# Side-chain swaps in a minibinder for a bacterial DNA repair methyltransferase

The starting design is a 64-residue minibinder that sets two helices against bacterial methylated-DNA--protein-cysteine methyltransferase.

Target sequence: MNATFTDCYTSPLGLVQVSASCDAITAVTFVDHPPSKVNANALTTLAIDQLSEYFTGHRHAFTLPLEAAGTPFQKQVWQALLSIEYGSLASYSDIATEIGNPKAVRAVGAANGKNPIAIVVPCHRVIGKNGTLTGYAGGIDKKQQLLALEQRRT

Starting design: QPSAARRRRFRRKRRDYMRAIRKLLREIRRVRQSGGNRREFRRLVRQLIPLIAFFIQVVRRYLQ

The two are predicted to dock like this:
């Protein structure tokens, strides 16, 4: 029986819940309320440390072991997202081309919106034609805020 | 021959995991020095094992 570990991090953009198995991060989610029970492990602690560094501008790439539940197509999409660097953007058609299915743009958008590991798998870095913000798991407000954070000019 | 990008990704992973492992080892030492709860010691050691195992896989993939 695989244990599930959970912890929460208060980010500048709101409360972030982190879930892990013994071996990998399985979810990072913006939530309205903390979990009723915190049950941390080394991986949730590592993830929260890295998220803290990201929100303070000191980390641009994550090194966490990841395992997201999903269909093979969804996992292809989420894996492709990992190639989008901090502060860079990609279109849904860029991702469709990268996974070898250039006609699947709408399906890529749907998979992007179902990403269970927000921020670390950078679904916020994928935008529609003319900068349209669609298909984000944490809602459009969070997507805009994350993009603004990565584009700071100070 | 690994690319510059591949070397950078490896060095980031090495730094992060060595830091995480050292942090956990310090916590294990602290528990031992405070008269050591056997349950807490086992809990911390169980968390150390997957960190080491994952980093070993990272090293093996880098050396391929």

The binder's first helix supplies the charge pairs, with Asp16, Arg19 and Lys23 forming salt bridges to target Arg59, Glu53 and Asp49, respectively. Its Arg12, Lys13, Asp16 and Tyr17 gather around Thr63 in a target loop. On the second helix, Gln47 and Leu51 meet target Ala42, and Phe54 rests against target Pro65. All structures and binding effects described here are computed, and none has been tested experimentally.

Each design is compared with the parent, meaning the best design so far. Swaps are always in the binder.

1. The variant with valine in place of Ala20 is predicted to be less able to bind the target. Ala20, on the first helix, only grazes target Leu46, and the variant cannot be placed reliably on the target. A branched side chain may need more room than this spot offers. Alanine stays.

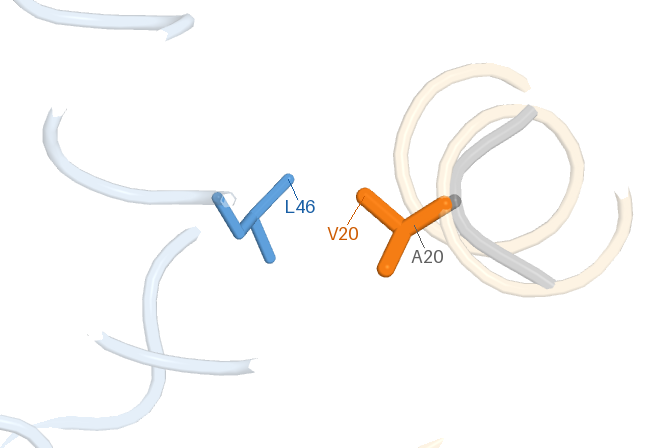
Valine in place of Ala20, laid onto the parent's pose near target Leu46, with the old side chain gray, the new one orange and the target residue blue. Only one of the repeated predictions is pictured each time, with dashes for its possible hydrogen bonds; the description keeps to bonds found in a majority of the models.

2. With arginine in place of Ala53, predicted affinity rises. Neither residue holds a steady target contact from this second-helix position, so direct contacts do not explain the gain. Elsewhere, binder Ala20 settles against target Leu46 and binder Phe54 reaches target Thr63 and Leu64, while binder Tyr17 loses its hold on Leu46 and Thr63. This design becomes the parent.

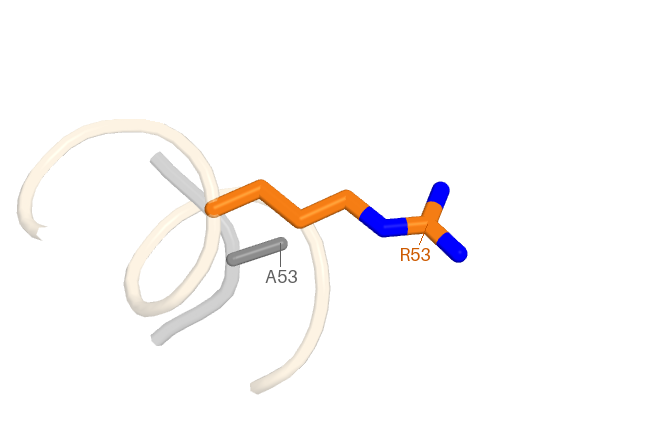
Arginine in place of Ala53, with no target residue near enough to draw.

3. Modeling suggests that tyrosine in place of Arg9 greatly hinders recognition of the target. Arg9, on the first helix, has no stable target partner, yet the variant finds no convincing pose. The contacts leave this result unexplained, and arginine is retained.

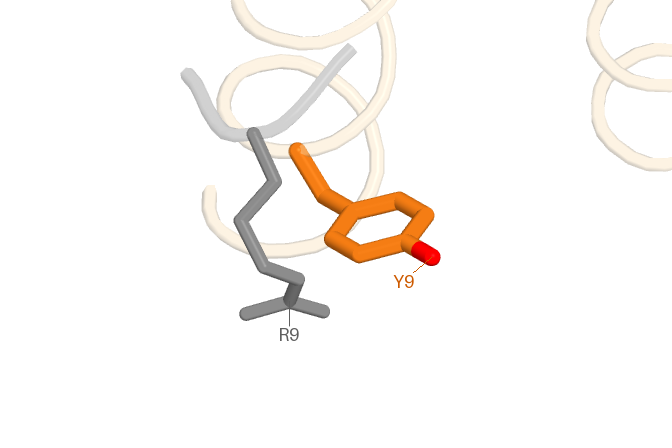
Tyrosine in place of Arg9, with no target residue close enough to show.

4. Leucine in place of Ala20 is computed to be strongly affinity-reducing. The parent's alanine now lies against target Leu46, whereas the leucine design has no dependable placement. Two leucines can make a good hydrophobic contact, but here the extra bulk probably crowds the interface. The swap is dropped.

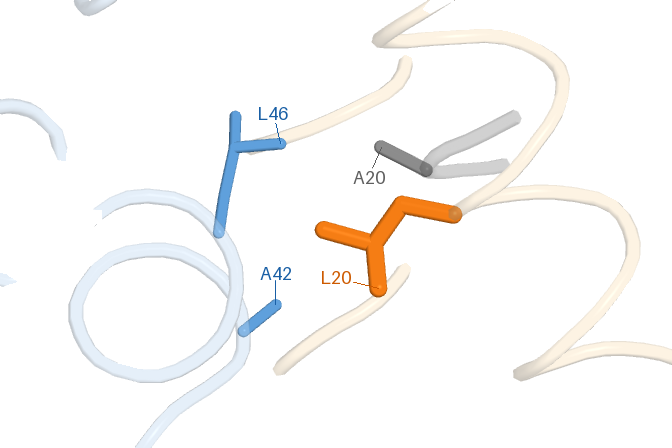
Leucine in place of Ala20, beside target Ala42 and Leu46.

5. Leucine in place of Gln47 is expected to leave the binder far less able to bind. Gln47, on the second helix, touches target Asn41 and Ala42 and hydrogen-bonds to the Ala42 backbone. A leucine side chain cannot make that bond, which may be why the variant's pose is uncertain. The parent stands.

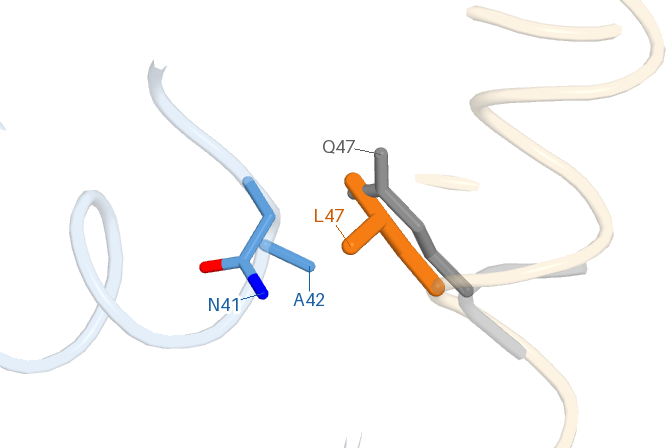
Leucine in place of Gln47, laid onto the parent's pose beside target Asn41 and Ala42.

6. With valine in place of Leu51, modeled affinity falls. Leu51, on the second helix, brushes target Ala42, Leu43 and Leu46, while valine keeps no steady contact and the binder shifts. Binder Tyr17 and Phe54 pick up target Thr63 and Leu43, respectively, but binder Ala20 leaves target Leu46 and binder Gln47 leaves target Asn41. Leucine's shape may help seat the helix despite its light touch, and it is kept.

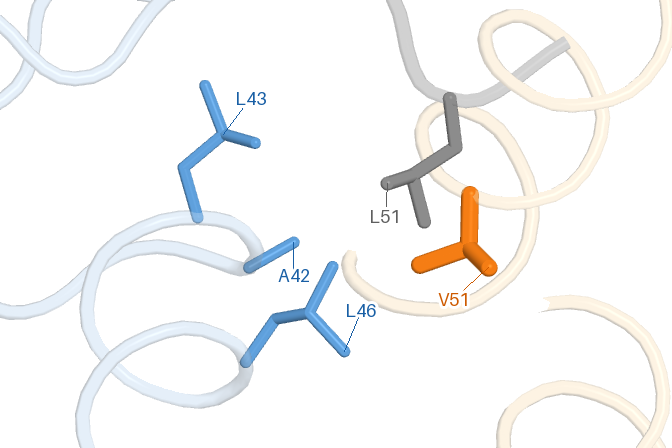
Valine in place of Leu51, with target Ala42, Leu43 and Leu46.

7. The model suggests that serine in place of Ala20 severely hinders recognition. Alanine's methyl group meets target Leu46 in the parent, and no reliable pose emerges with serine. A hydroxyl probably suits this nonpolar neighbor poorly. Together with the valine and leucine designs, this points to a position that needs to be both small and nonpolar, and Ala20 remains.

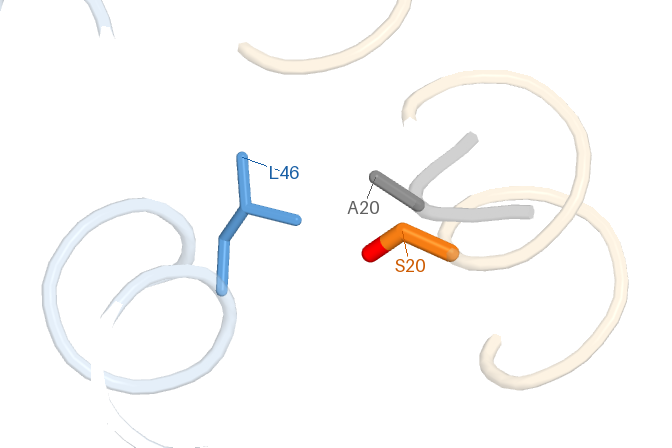
Serine in place of Ala20, next to target Leu46.

8. Leucine in place of Arg12 is predicted to be affinity-enhancing. On the first helix, Arg12 hydrogen-bonds to target Thr63 but sits near the positive charge of target Arg59. Leucine rests against Thr63 and plausibly relieves that repulsion. Binder Asp16 gains a hydrogen bond to target Gln50, and binder Tyr17 recovers its contact with target Leu46 and its bond to the Thr63 backbone. The contacts that binder Ala20 and Phe54 gained in design 2 are lost. The new parent carries Leu12 and Arg53.

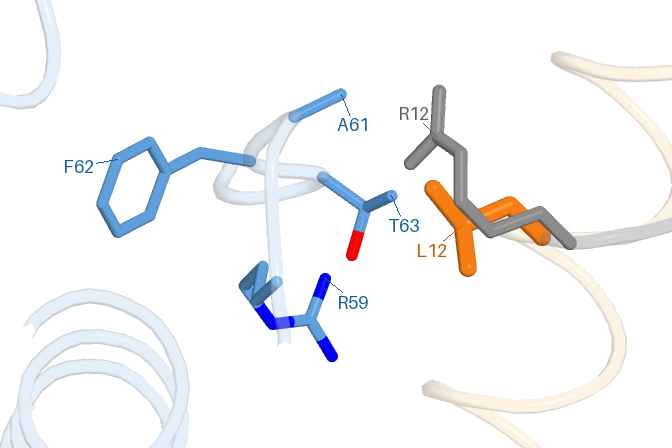
Leucine in place of Arg12, with target Arg59, Ala61, Phe62 and Thr63.

9. The variant with methionine in place of Gln47 is predicted to bind less well. Methionine touches target Ala42 and Thr45 but gives up the hydrogen bond to the Ala42 backbone. Binder Phe54 gains target Asp23 and Leu43, while binder Tyr17 and Pro50 lose their packing against target Thr63 and Cys22, respectively. The new contacts apparently fail to cover these losses, and the swap is discarded.

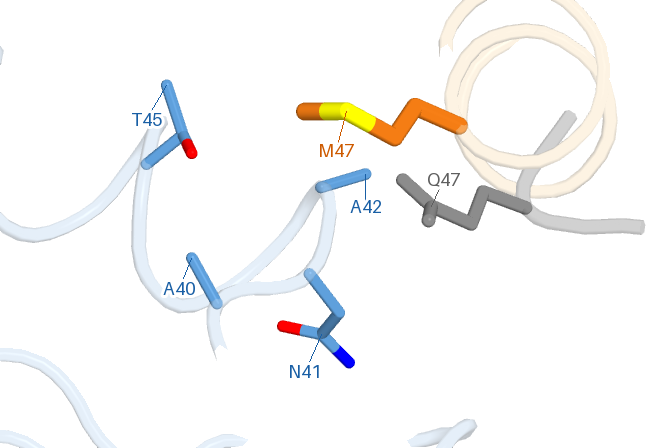
Methionine in place of Gln47, with target Ala40, Asn41, Ala42 and Thr45.

10. With lysine in place of Gln47, computed affinity drops. Lysine still touches target Ala42 but, although it can donate hydrogen bonds, makes none to that backbone. The surrounding contacts change as they do with methionine, and binder Phe54 also leaves target Pro65. The bond seems to depend on the reach and geometry of glutamine's amide. The parent is unchanged.

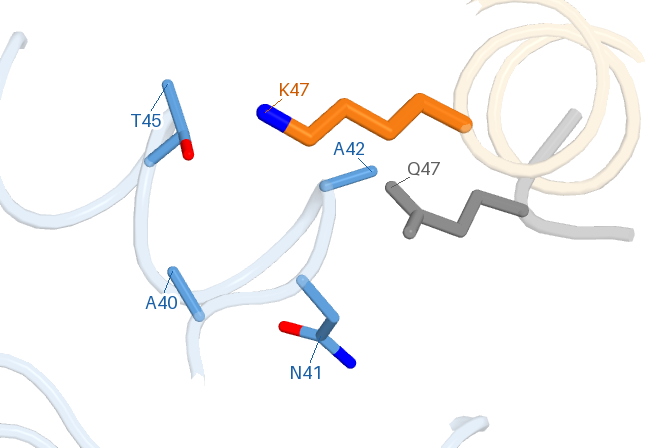
Lysine in place of Gln47, near target Ala40, Asn41, Ala42 and Thr45.

11. Modeling indicates that phenylalanine in place of Gln47 greatly impairs recognition. The ring contacts target Asn41 and Ala42, but the backbone hydrogen bond is gone, and binder Pro50 parts from target Cys22. Covering the same residues therefore appears insufficient without the polar bond. Gln47 stays.

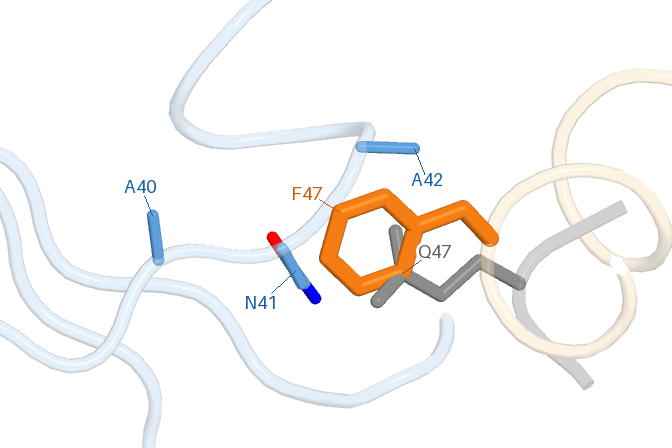
Phenylalanine in place of Gln47, beside target Ala40, Asn41 and Ala42.

12. Tryptophan in place of Leu51 is modeled as strongly affinity-reducing. Leucine sits against target Ala42 in the parent, whereas the variant has no well-defined pose. The indole may be too large for a space that valine is too short to fill, so leucine is retained.

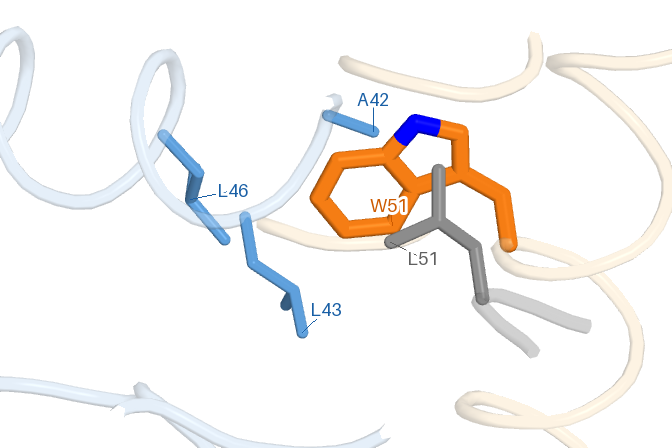
Tryptophan in place of Leu51, with target Ala42, Leu43 and Leu46.

13. Valine in place of Pro50 is expected to leave the binder much less able to bind. Proline, on the second helix, lies against target Cys22, which valine scarcely reaches. Binder Phe54 gains target Asp23, but binder Tyr17 no longer leans on target Thr63. Proline's ring, or its influence on the shape of the helix, may provide the closer fit. Pro50 is kept.

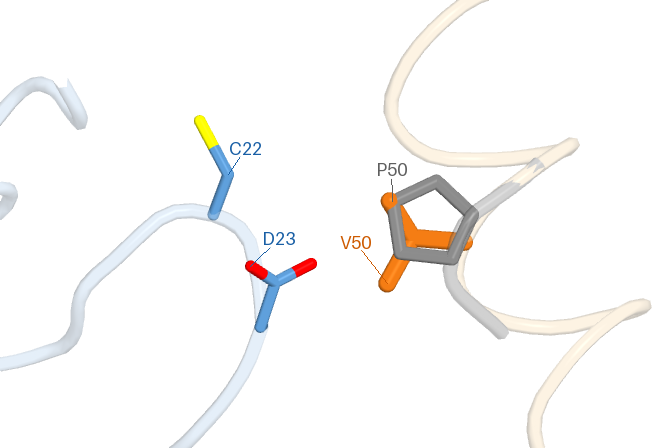
Valine in place of Pro50, near target Cys22 and Asp23.

14. With phenylalanine in place of Leu12, predicted affinity falls sharply. Leucine contacts target Thr63, while the aromatic variant cannot be positioned with confidence. Being uncharged and hydrophobic is apparently not enough here, perhaps because a rigid ring fits the target loop poorly. Leu12 remains.

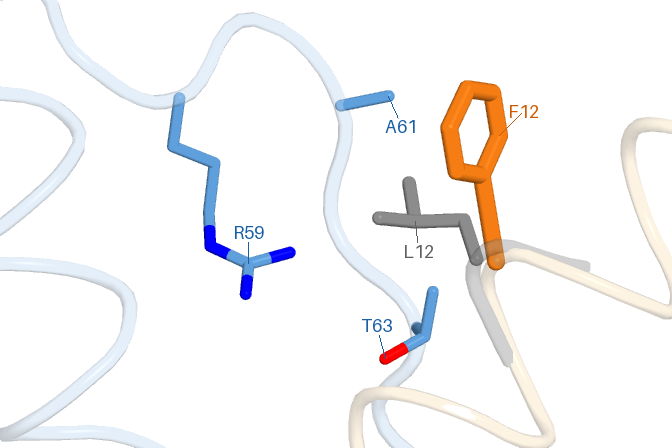
Phenylalanine in place of Leu12, with target Arg59, Ala61 and Thr63.

15. The model suggests that alanine in place of Lys13 enhances recognition. Both residues touch target Thr63 from the first helix, so that contact does not need a long, charged side chain. Binder Arg15 gains a salt bridge to target Glu53 and binder Phe54 regains target Leu64, although binder Asp16 now lies near the like charge of Glu53. The smaller residue may let the helix settle more favorably. This design becomes the parent, adding Ala13 to Leu12 and Arg53.

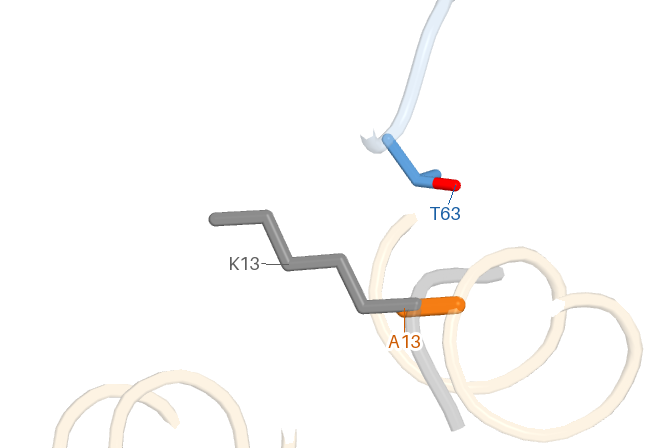
Alanine in place of Lys13, beside target Thr63.

16. Arginine in place of Lys23 is predicted to be roughly affinity-neutral. Either residue forms a salt bridge from the first helix to target Asp49, suggesting that the positive charge matters more than the group carrying it. The parent keeps lysine.

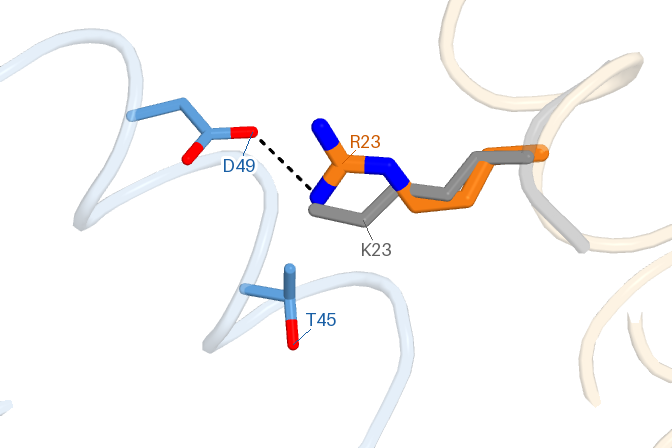
Arginine in place of Lys23, with target Thr45 and Asp49.

17. The variant with glutamine in place of Pro50 is computed to be less able to bind. Glutamine trades proline's packing against target Cys22 for a hydrogen bond to its backbone, and binder Phe54 gains target Asp23 and Leu43. However, binder Arg15 loses its bridge to target Glu53, and binder Arg19 approaches the like charge of target Arg59. Binder Tyr17 and Gln47 also lose packing against target Thr63 and Asn41, respectively. As with valine, removing proline seems to disturb both helices' contacts, and the swap is dropped.

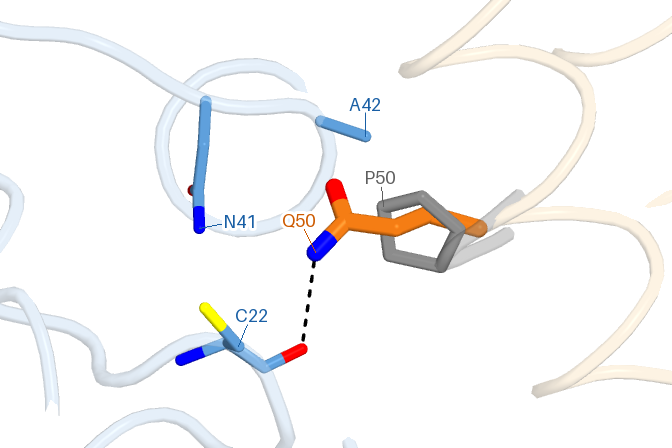
Glutamine in place of Pro50, with the parent laid onto the new pose near target Cys22, Asn41 and Ala42.

The best design overall is design 15, which carries Leu12, Ala13 and Arg53 and is predicted to bind far better than the starting design. Its interface is modeled with confidence and includes a salt bridge from binder Arg53 to target Asp23, which is not evident when that swap first appears.

Final design: QPSAARRRRFRLARRDYMRAIRKLLREIRRVRQSGGNRREFRRLVRQLIPLIRFFIQVVRRYLQ

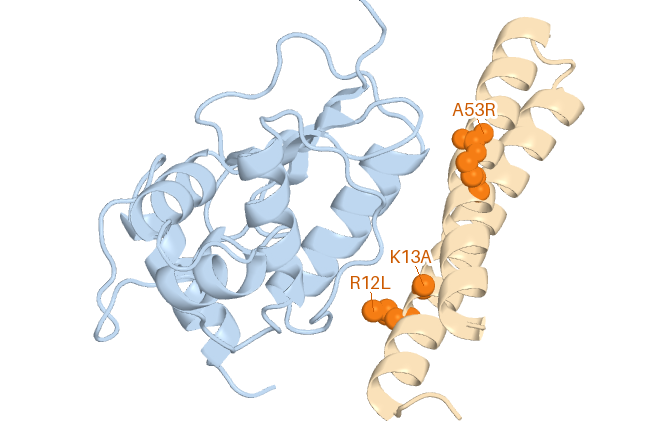
The whole final complex, with the target pale blue, the binder pale orange and the side chains that differ from the start as orange spheres.

For this target, the predictions favor a first helix that surrounds target Thr63 with a medium-sized aliphatic residue at position 12, a small one at 13, and the hydrogen-bonding Asp16 and Tyr17. Complementary charges lie alongside: binder Asp16 pairs with target Arg59, binder Arg15 and Arg19 with target Glu53, and either lysine or arginine at binder position 23 with target Asp49. On the second helix, they favor glutamine at 47 for its bond to the target Ala42 backbone, proline at 50 against target Cys22, leucine at 51 and arginine at 53, with Phe54 covering target Leu64 and Pro65.

The predictions disfavor larger or polar residues at binder position 20, side chains at 47 that forfeit the backbone bond, and valine or glutamine at 50. They also argue against phenylalanine at 12, a shorter or much bulkier residue at 51, and tyrosine at 9, even though Arg9 shows no steady contact with the target.